# Substitutions in an antibody against an HTH cro/C1-type protein

The surface this antibody Fv covers is a patch of short helices and connecting loops, where charged side chains lie among a few hydrophobic ones. It belongs to an HTH cro/C1-type domain-containing protein.

Target sequence: MKNNIHEQRKQMKLSQAELADLTQVTRQTINAIENNKYDPSLDLAFSIAHILKTPIEKLFIWEEPQND

Starting antibody: VH: QVQLVQSGAEVKKPGSSVKVSCKASGGDSTILNVHWVRQAPGQGLEWMGIITISSQYAYYNQRFKGRVTITADESTSTAYMELSSLRSEDTAVYYCARIAAGEDADDDENVWGQGTLVTVSS VL: DIVMTQTPLSLSVTPGQPASISCRSSQSLLDNDGTNYLHWYLQKPGQSPQLLIYEASNRASGVPDRFSGSGSGTDFTLKISRVEAEDVGVYYCMQEFQSPKTFGQGTKLEIK

In silico complex, binder last:
Amino acid sequence: MKNNIHEQRKQMKLSQAELADLTQVTRQTINAIENNKYDPSLDLAFSIAHILKTPIEKLFIWEEPQND
Amino acid sequence: QVQLVQSGAEVKKPGSSVKVSCKASGGDSTILNVHWVRQAPGQGLEWMGIITISSQYAYYNQRFKGRVTITADESTSTAYMELSSLRSEDTAVYYCARIAAGEDADDDENVWGQGTLVTVSS
Amino acid sequence: DIVMTQTPLSLSVTPGQPASISCRSSQSLLDNDGTNYLHWYLQKPGQSPQLLIYEASNRASGVPDRFSGSGSGTDFTLKISRVEAEDVGVYYCMQEFQSPKTFGQGTKLEIK
Repeated sequence: MKNNIHEQRKQMKLSQAELADLTQVTRQTINAIENNKYDPSLDLAFSIAHILKTPIEKLFIWEEPQND
Repeated sequence: QVQLVQSGAEVKKPGSSVKVSCKASGGDSTILNVHWVRQAPGQGLEWMGIITISSQYAYYNQRFKGRVTITADESTSTAYMELSSLRSEDTAVYYCARIAAGEDADDDENVWGQGTLVTVSS
Repeated sequence: DIVMTQTPLSLSVTPGQPASISCRSSQSLLDNDGTNYLHWYLQKPGQSPQLLIYEASNRASGVPDRFSGSGSGTDFTLKISRVEAEDVGVYYCMQEFQSPKTFGQGTKLEIK
């Protein structure tokens, strides 16, 4: 799922490791989510949105699946 | 330019608490994270925790969990670190700092306060 | 916790000579994106620490090009091509790979 985590955490001057600490996951988890390699749990998604002070619907971008 | 100005030196007795302040000024100080790092005399640096001033969320080095409380007042752009149950080994200079993240590091984002000496003596 | 080990702990250098400081981590600091989360700081006498090198090899703003960082994974090196009097102080490596952030024990650089 596309997201704006990189942009939003940079505005708050947070590293991936710092965001991971604040959301109580590993830095590798934050990196995977940021790079669209792993979808967060709903609980984690809300935690990230709260820490970044960004509404969840602005932070995560849903796109309809494309047909072949 | 962002500056971090800390409260003055303190002398404390074992078993008491100390609260050190760190005021950010200049730049966009309303959206800052602040780290706390300490340095015992003649020793190295030890990371204590982080707070985001705007969200009030803090994370602590587990070595200090239960004794350290990091808080912030967004209206004054001030972070606080309180260490309780003081012992002689807590004698150190306590720094607040903005530690820049990765490739976005620049002079404005990598700033340390002047340090606050806390002396714990019986 | 990731243990950071610096060698040497003390270094005495004639002005104009090169200096080299090693930092070794107890586990890899190399991430899947190719980034090494290792930084170098200098604490000059009576001052707060200041950033020299971030992500193993990038010089921070205003840092002279005689400072360079190299290495990857668990082994990192800070080099000063020609030491000057203003370079005295204690050099620290720090890892930002995982919490808690940890520092090496420091390398004191002195002028002979």

Every structure and effect here comes from comparing computed models, with nothing measured. Numbering runs sequentially along each chain, not by an antibody scheme. Antibody residues are marked heavy or light, and all others are the target's. Each round modifies the incumbent, the best design so far.

## Round 1: heavy N33->A / heavy Y57->T / light D31->L

What do two smaller side chains and a leucine do? The variant is predicted to bind better and becomes the incumbent.

In CDR-L1, light L31 gives up a salt bridge to R27 but lies against R27, Q28 and N31. Heavy T57 in CDR-H2 trades H50 for L22 while keeping I51, and heavy A33 in CDR-H1 loses hydrogen bonds to the M12 and K13 backbone. The new packing may outweigh the lost polar bonds.

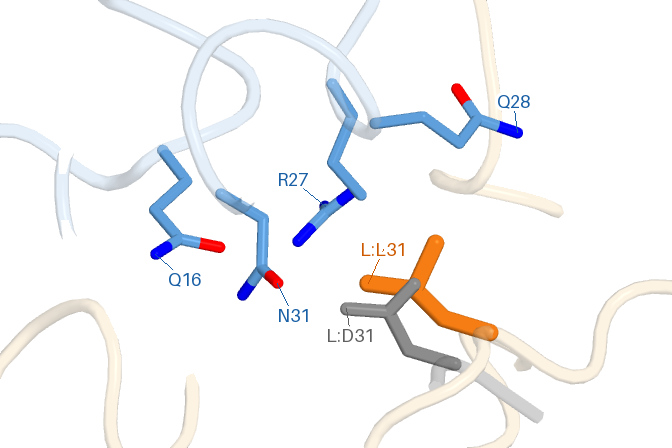
Light D31->L, with the old side chain gray, the new one orange, and target R27, Q28 and N31 blue. Only one of the repeated predictions is pictured each time, with dashes for its possible hydrogen bonds; the description keeps to bonds found in a majority of the models.

## Round 2: heavy D107->E / light N32->D / light Y37->A / light F97->Y

How does a mostly light-chain set fare? Its predicted effect is positive, and all four substitutions carry forward.

Light D32 in CDR-L1 now hydrogen-bonds to Q28, while light Y97 in CDR-L3 adds T26 packing and a backbone bond with R27. Light A37 loses tyrosine's hydrogen bond to R27, which gains a salt bridge from light E55. Heavy 107 makes no lasting contact either way, so the light chain probably supplies the gain.

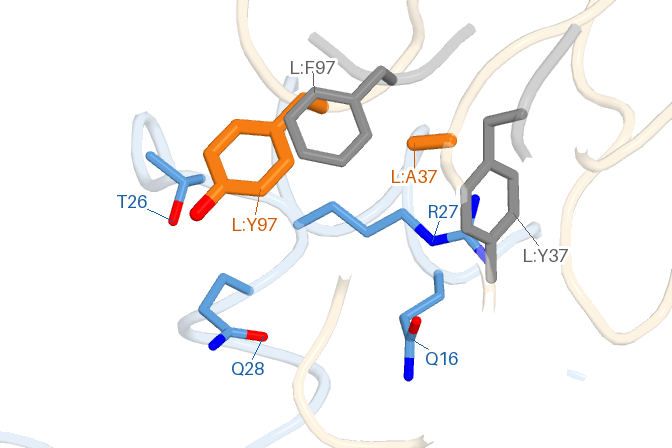
Light F97->Y / light Y37->A beside target T26, R27 and Q28.

## Round 3: heavy A100->S / heavy G102->F / heavy E103->D / light A37->Y

What if that tyrosine returns alongside changes to CDR-H3? This design is predicted to bind worse and is dropped.

Light Y37 bonds to R27 again, heavy S100 bonds to E18, and heavy D103 preserves a salt bridge to R9. However, heavy F102 finds no steady partner, and light D32 loses part of its hold on Q28, which may offset the additions.

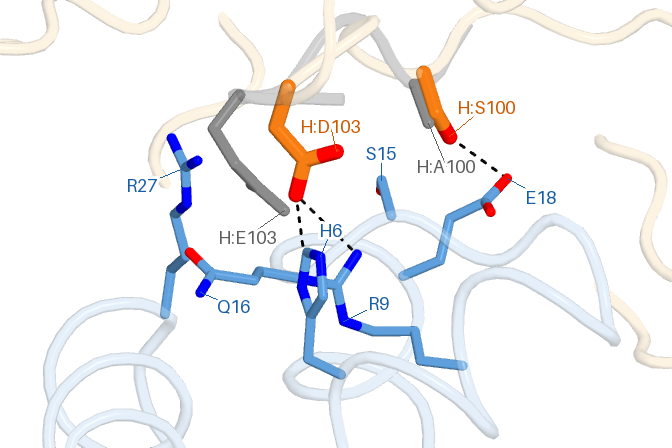
Heavy E103->D / heavy A100->S with target R9, S15 and E18.

## Round 4: heavy D28->L / heavy S54->D / light E55->R / light Y97->D

What follows from redistributing charge across four loops? It is expected to reduce affinity sharply, so the incumbent stays.

Heavy D54 gains a salt bridge to K53, and heavy 28 still only grazes K13. Reversing the charge at light 55 in CDR-L2 removes its bridge to R27, while light D97 keeps backbone bonding but loses the ring's packing on T26 and Q28. These light-chain losses are the likeliest cause.

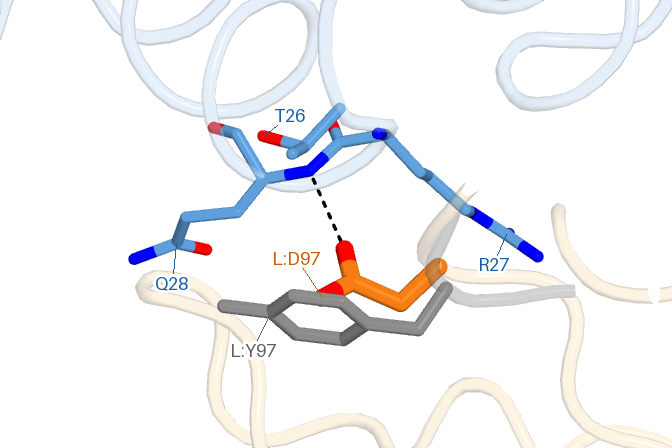
Light Y97->D next to target T26, R27 and Q28.

## Round 5: heavy A33->K / heavy S54->G / light S99->Y

How do three small residues take to replacement? The predicted effect is strongly negative, and none is replaced in the incumbent.

Previously, light S99 in CDR-L3 hydrogen-bonds to D21, heavy A33 brushes L14 and E18, and heavy S54 skims M12 and K53. The variant cannot be placed reliably on the target, so crowding by lysine or tyrosine is only a guess.

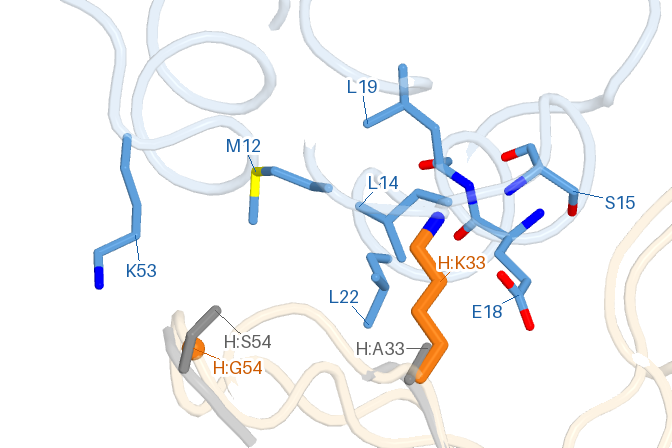
Heavy A33->K / heavy S54->G laid onto the earlier design's pose, near target L14, E18 and K53.

## Round 6: heavy L32->G / light K101->R

What about a glycine in CDR-H1 and an arginine in CDR-L3? The pair is predicted to be advantageous and joins the incumbent.

Light R101 retains lysine's salt bridge to D21. Heavy G32 lightly meets M12, K13 and L14, where leucine had no stable contact. Heavy D28 also pairs with K13 and heavy S55 meets K53, suggesting that the heavy loops settle closer.

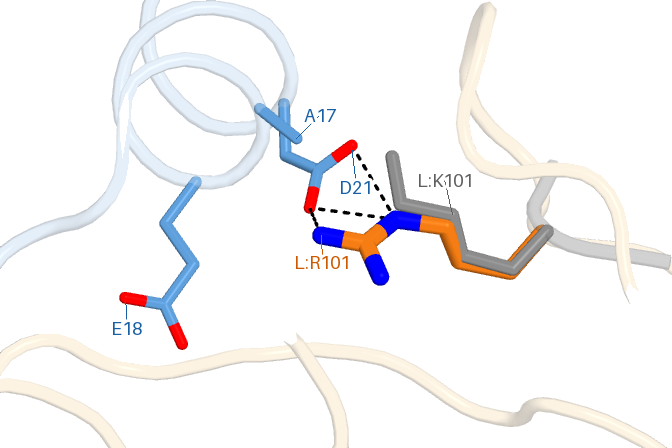
Light K101->R with target A17, E18 and D21.

## Round 7: heavy T52->S / light R101->Y

Can serine and tyrosine serve here? The variant is predicted to bind much worse and is set aside.

Light Y101 hydrogen-bonds to D21 and the A17 backbone but cannot form a salt bridge. In CDR-H2, heavy S52 lacks threonine's methyl group and loses L14, keeping L22. Either loss could matter.

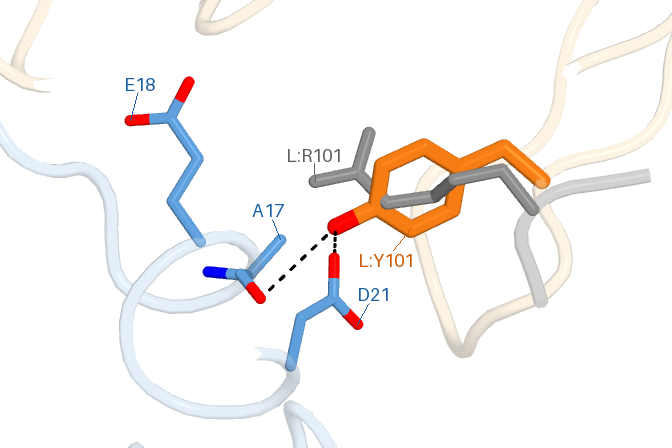
Light R101->Y facing target A17, E18 and D21.

## Round 8: heavy E103->Q / light D32->L / light D33->N

What happens when three acids turn neutral? The change is expected to reduce affinity and is not kept.

Light L32 holds Q28 through its backbone and by packing, but the side-chain hydrogen bond disappears. Heavy Q103 and light N33 remain marginal, near R27 and N31 respectively. The missing bond may contribute, as may a lost bridge from heavy D104 to K10.

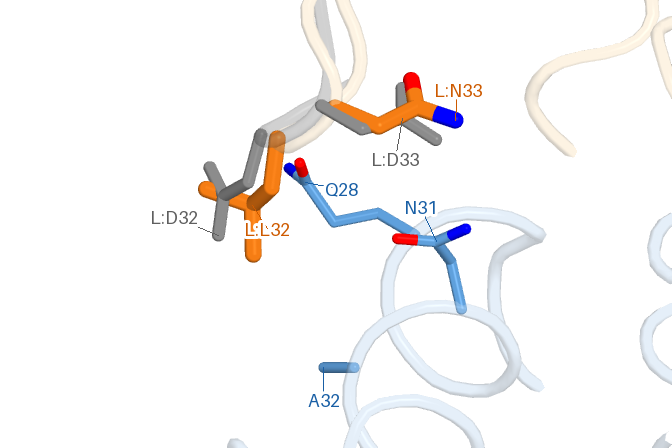
Light D32->L / light D33->N near target Q28 and N31.

## Round 9: heavy Y59->H / light S99->N

Do two polar exchanges make a difference? They are predicted to be very damaging, leaving the incumbent unchanged.

Heavy H59 in CDR-H2 keeps Q24 and adds D21, while light N99, like serine, hardly reaches D21. Heavy S55 slips off K53, but the contacts do not explain so large a drop.

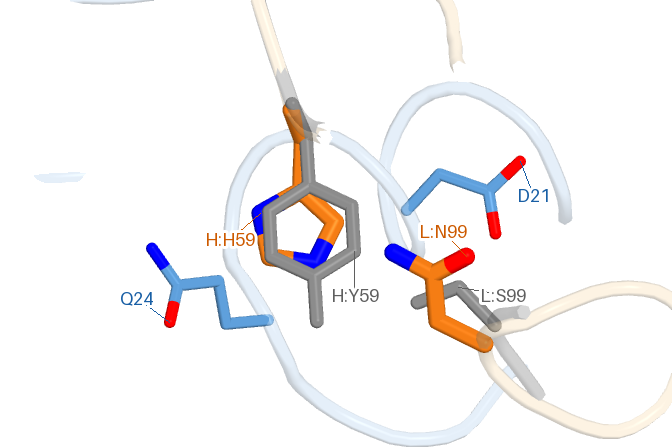
Heavy Y59->H / light S99->N beside target D21 and Q24.

## Round 10: heavy G32->S / heavy E103->D / light L31->D

How does the original light-chain aspartate fare in new company? The predicted effect is negative, and the set is dropped.

Light D31 recovers its bridge to R27 at the cost of leucine's packing on R27 and Q28. Heavy S32 bonds to the K13 backbone, and heavy D103 loses a faint R27 contact. Together with round 1, this hints that light 31 benefits more from packing than from charge.

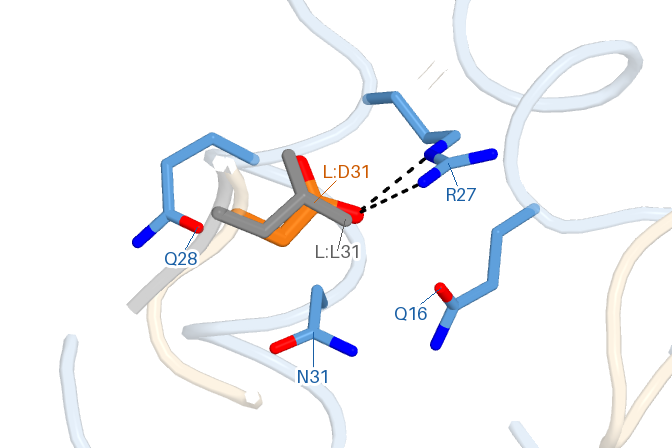
Light L31->D with target R27, Q28 and N31.

## Round 11: heavy T30->S / heavy D104->E / light R101->Y

What if this tyrosine comes with two conservative substitutions? The design is predicted to bind worse, so the incumbent holds.

Heavy S30 lets go of K13, and heavy E104 loses aspartate's bridges to R9 and K10 despite having the same charge. Light Y101 again replaces the D21 salt bridge with a hydrogen bond. Any of the three could contribute.

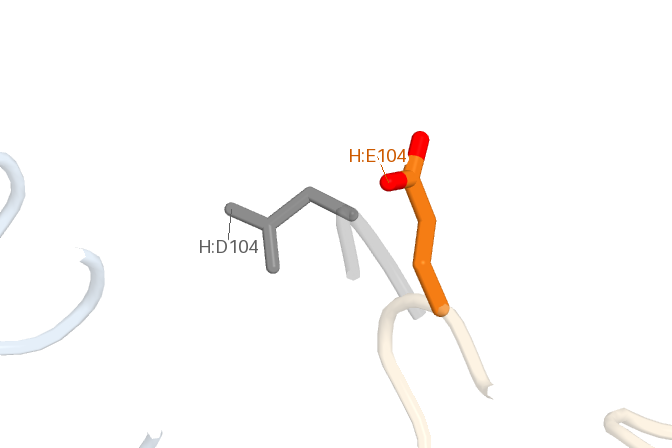
Heavy D104->E, with the old binder laid onto the new pose and no target residue close enough to draw.

## Round 12: light Y97->F / light S99->D

How does CDR-L3 respond to phenylalanine and aspartate? The pair is expected to reduce affinity greatly and is discarded.

Light F97 keeps its R27 backbone bond and Q28 packing but loses T26. Light D99 presses a negative charge against D21, which serine merely brushed, making repulsion a plausible cause.

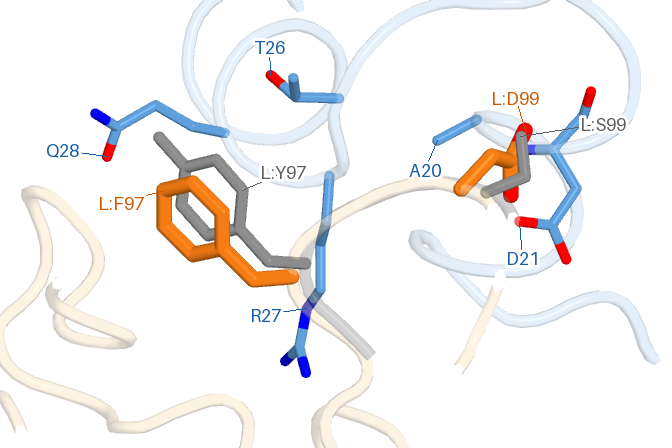
Light Y97->F / light S99->D near target D21, T26, R27 and Q28.

## Round 13: light E55->Q / light E96->Y

What comes of exchanging two glutamates? It is predicted to be damaging, and both stay.

Each forms a salt bridge to R27 in the incumbent. Light Q55 scarcely reaches that arginine, and light Y96 in CDR-L3 rests against A17 and R27 without a charge. R27 appears to favor acidic partners at these positions.

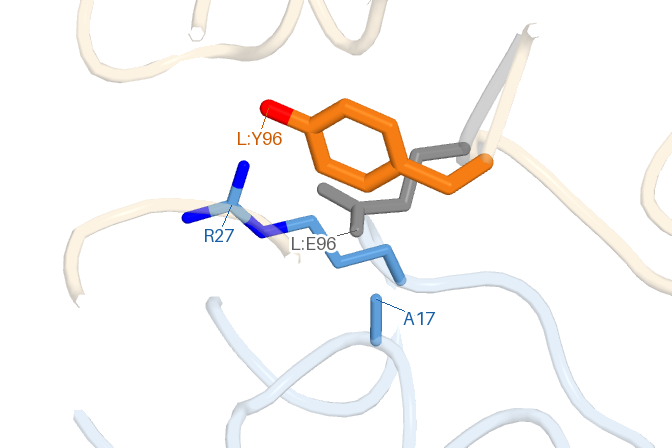
Light E96->Y beside target A17 and R27.

## Round 14: heavy I50->R / heavy D104->T / light D32->L / light S99->Y

How do four changes spread over both chains fare? The variant is predicted to bind far worse and goes no further.

It removes the heavy I50 side chain that lies against E18, D21 and L22, plus the acids that engage R9, K10 and Q28. No dependable pose emerges, so the new contacts are unknown. Round 5 shares both this behavior and light Y99, making that tyrosine a suspect.

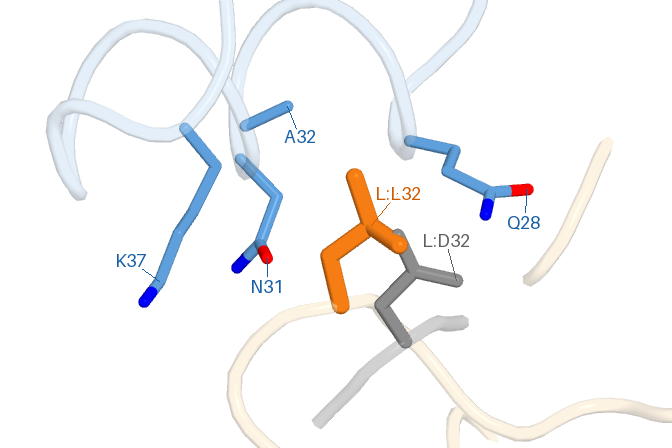
Light D32->L with target Q28 and N31.

## Round 15: heavy A33->V / heavy T57->S / heavy Y59->N / light Y97->F

What does resizing four uncharged side chains do? It is predicted to be tolerated, with little net change, and the incumbent remains.

Heavy V33 sits more fully against L14 and E18, while heavy S57 loosens from I51. Heavy N59 keeps Q24 and bonds to the D21 backbone, but heavy R98 loses its bonds to K13 and E18. Gains and losses may cancel. Light F97 preserves tyrosine's contacts, which points toward light D99 as the problem in round 12.

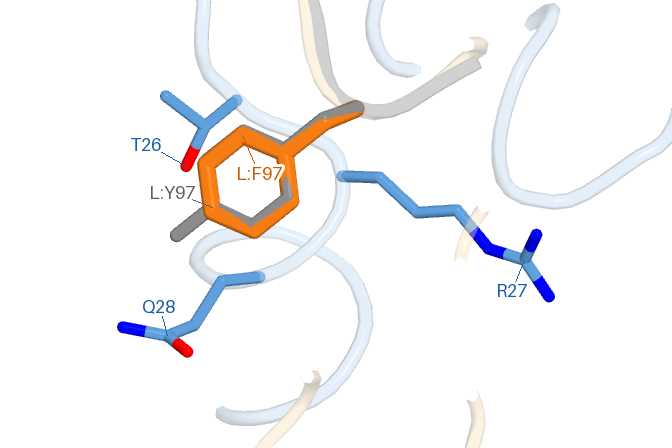
Light Y97->F against target T26, R27 and Q28.

## Round 16: heavy H35->K / heavy A100->N

What do lysine in CDR-H1 and asparagine in CDR-H3 bring? Their predicted effect is negative, so neither is kept.

Heavy K35 turns a hydrogen bond with E18 into a salt bridge, and heavy N100 adds hydrogen bonds to S15 and E18 where alanine only packed. These contacts do not explain the decline, though burying polar groups may cost more than the bonds return.

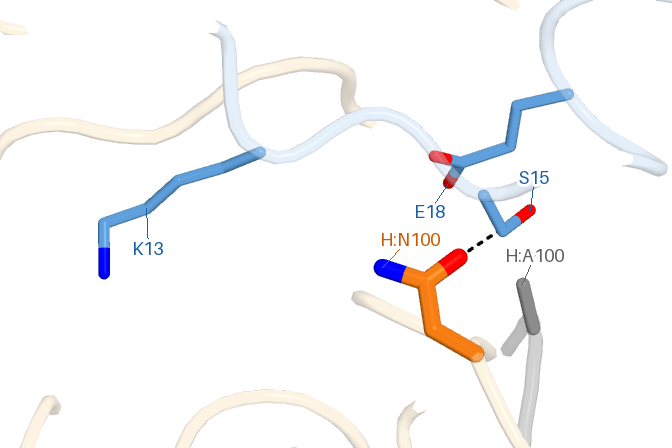
Heavy A100->N near target K13, S15 and E18.

## Round 17: heavy A101->D / light E96->D / light S99->A

What about adding one acid, shortening another and removing a hydroxyl? This is expected to enhance affinity and gives a new incumbent.

In CDR-H3, where alanine had no steady partner, heavy D101 bridges to R27, touches S15 and bonds to the A17 backbone. Light D96 keeps its own R27 bridge, and light A99 settles against D21. The added acid is an appealing explanation, but it is never tested alone.

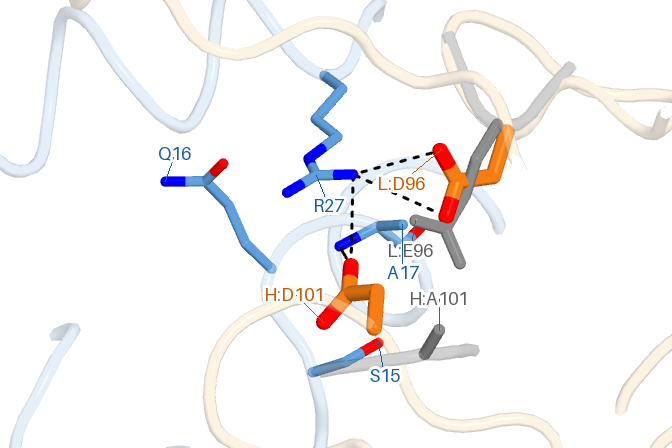
Heavy A101->D / light E96->D with target S15, A17 and R27.

## Round 18: heavy G32->S / heavy A58->P / heavy R98->Y / light E55->M

How does the design take four neutral replacements? They are predicted to be severely damaging and are dropped.

Heavy Y98 in CDR-H3 loses arginine's E18 salt bridge and K13 backbone bond, while light M55 reduces an R27 bridge to packing. Heavy S32 gains bonds to the M12 and K13 backbone, and heavy P58 stays peripheral to L22 as its neighbors lose contacts. The lost charge pairs probably matter, and proline may also distort CDR-H2.

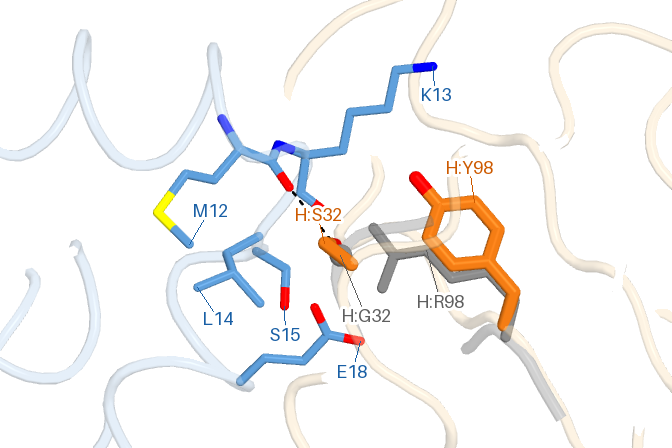
Heavy G32->S / heavy R98->Y beside target M12, K13, L14 and E18.

## What this target wants from a binder

The best design combines rounds 1, 2, 6 and 17 and is predicted to bind far better than the start, with a confidently modelled interface.

Its sequence: VH: QVQLVQSGAEVKKPGSSVKVSCKASGGDSTIGAVHWVRQAPGQGLEWMGIITISSQTAYYNQRFKGRVTITADESTSTAYMELSSLRSEDTAVYYCARIADGEDADEDENVWGQGTLVTVSS VL: DIVMTQTPLSLSVTPGQPASISCRSSQSLLLDDGTNALHWYLQKPGQSPQLLIYEASNRASGVPDRFSGSGSGTDFTLKISRVEAEDVGVYYCMQDYQAPRTFGQGTKLEIK

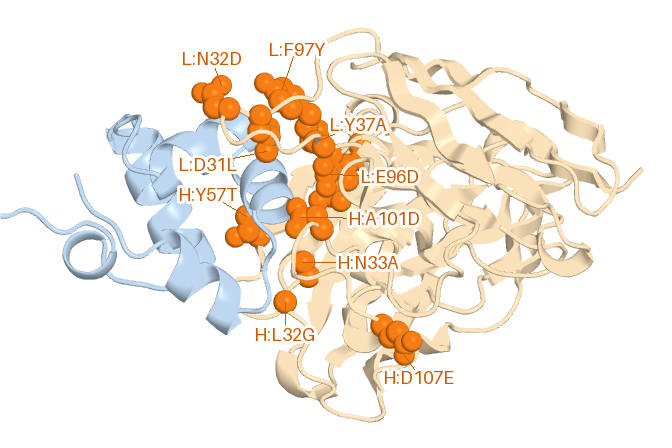
The whole final complex, with the target pale blue, the binder pale orange and side chains that differ from the start as orange spheres.

Because substitutions always come in groups, preferences at single positions are inferences. Around target R27, the predictions favor acids at light 55, light 96 and heavy 101. Next to these, they favor leucine at light 31, aspartate at light 32 to bond with Q28, and an aromatic ring at light 97 against T26 and Q28.

The target's acids are matched by heavy H35 and heavy R98 at E18, and by light R101 at D21. Heavy I50, heavy T52 and heavy T57 cover the hydrophobic patch of L14, L22 and I51, while aspartates at heavy 28 and heavy 104 pair with K13 and K10.

The predictions favor a small, neutral residue at light 99 and disfavor bulk or negative charge there. They also weigh against removing the arginines that meet E18 and D21, or the acids at light 55 and light 96. Extra hydrogen bonds alone are a poor guide, since several variants gain them and are still predicted to bind worse.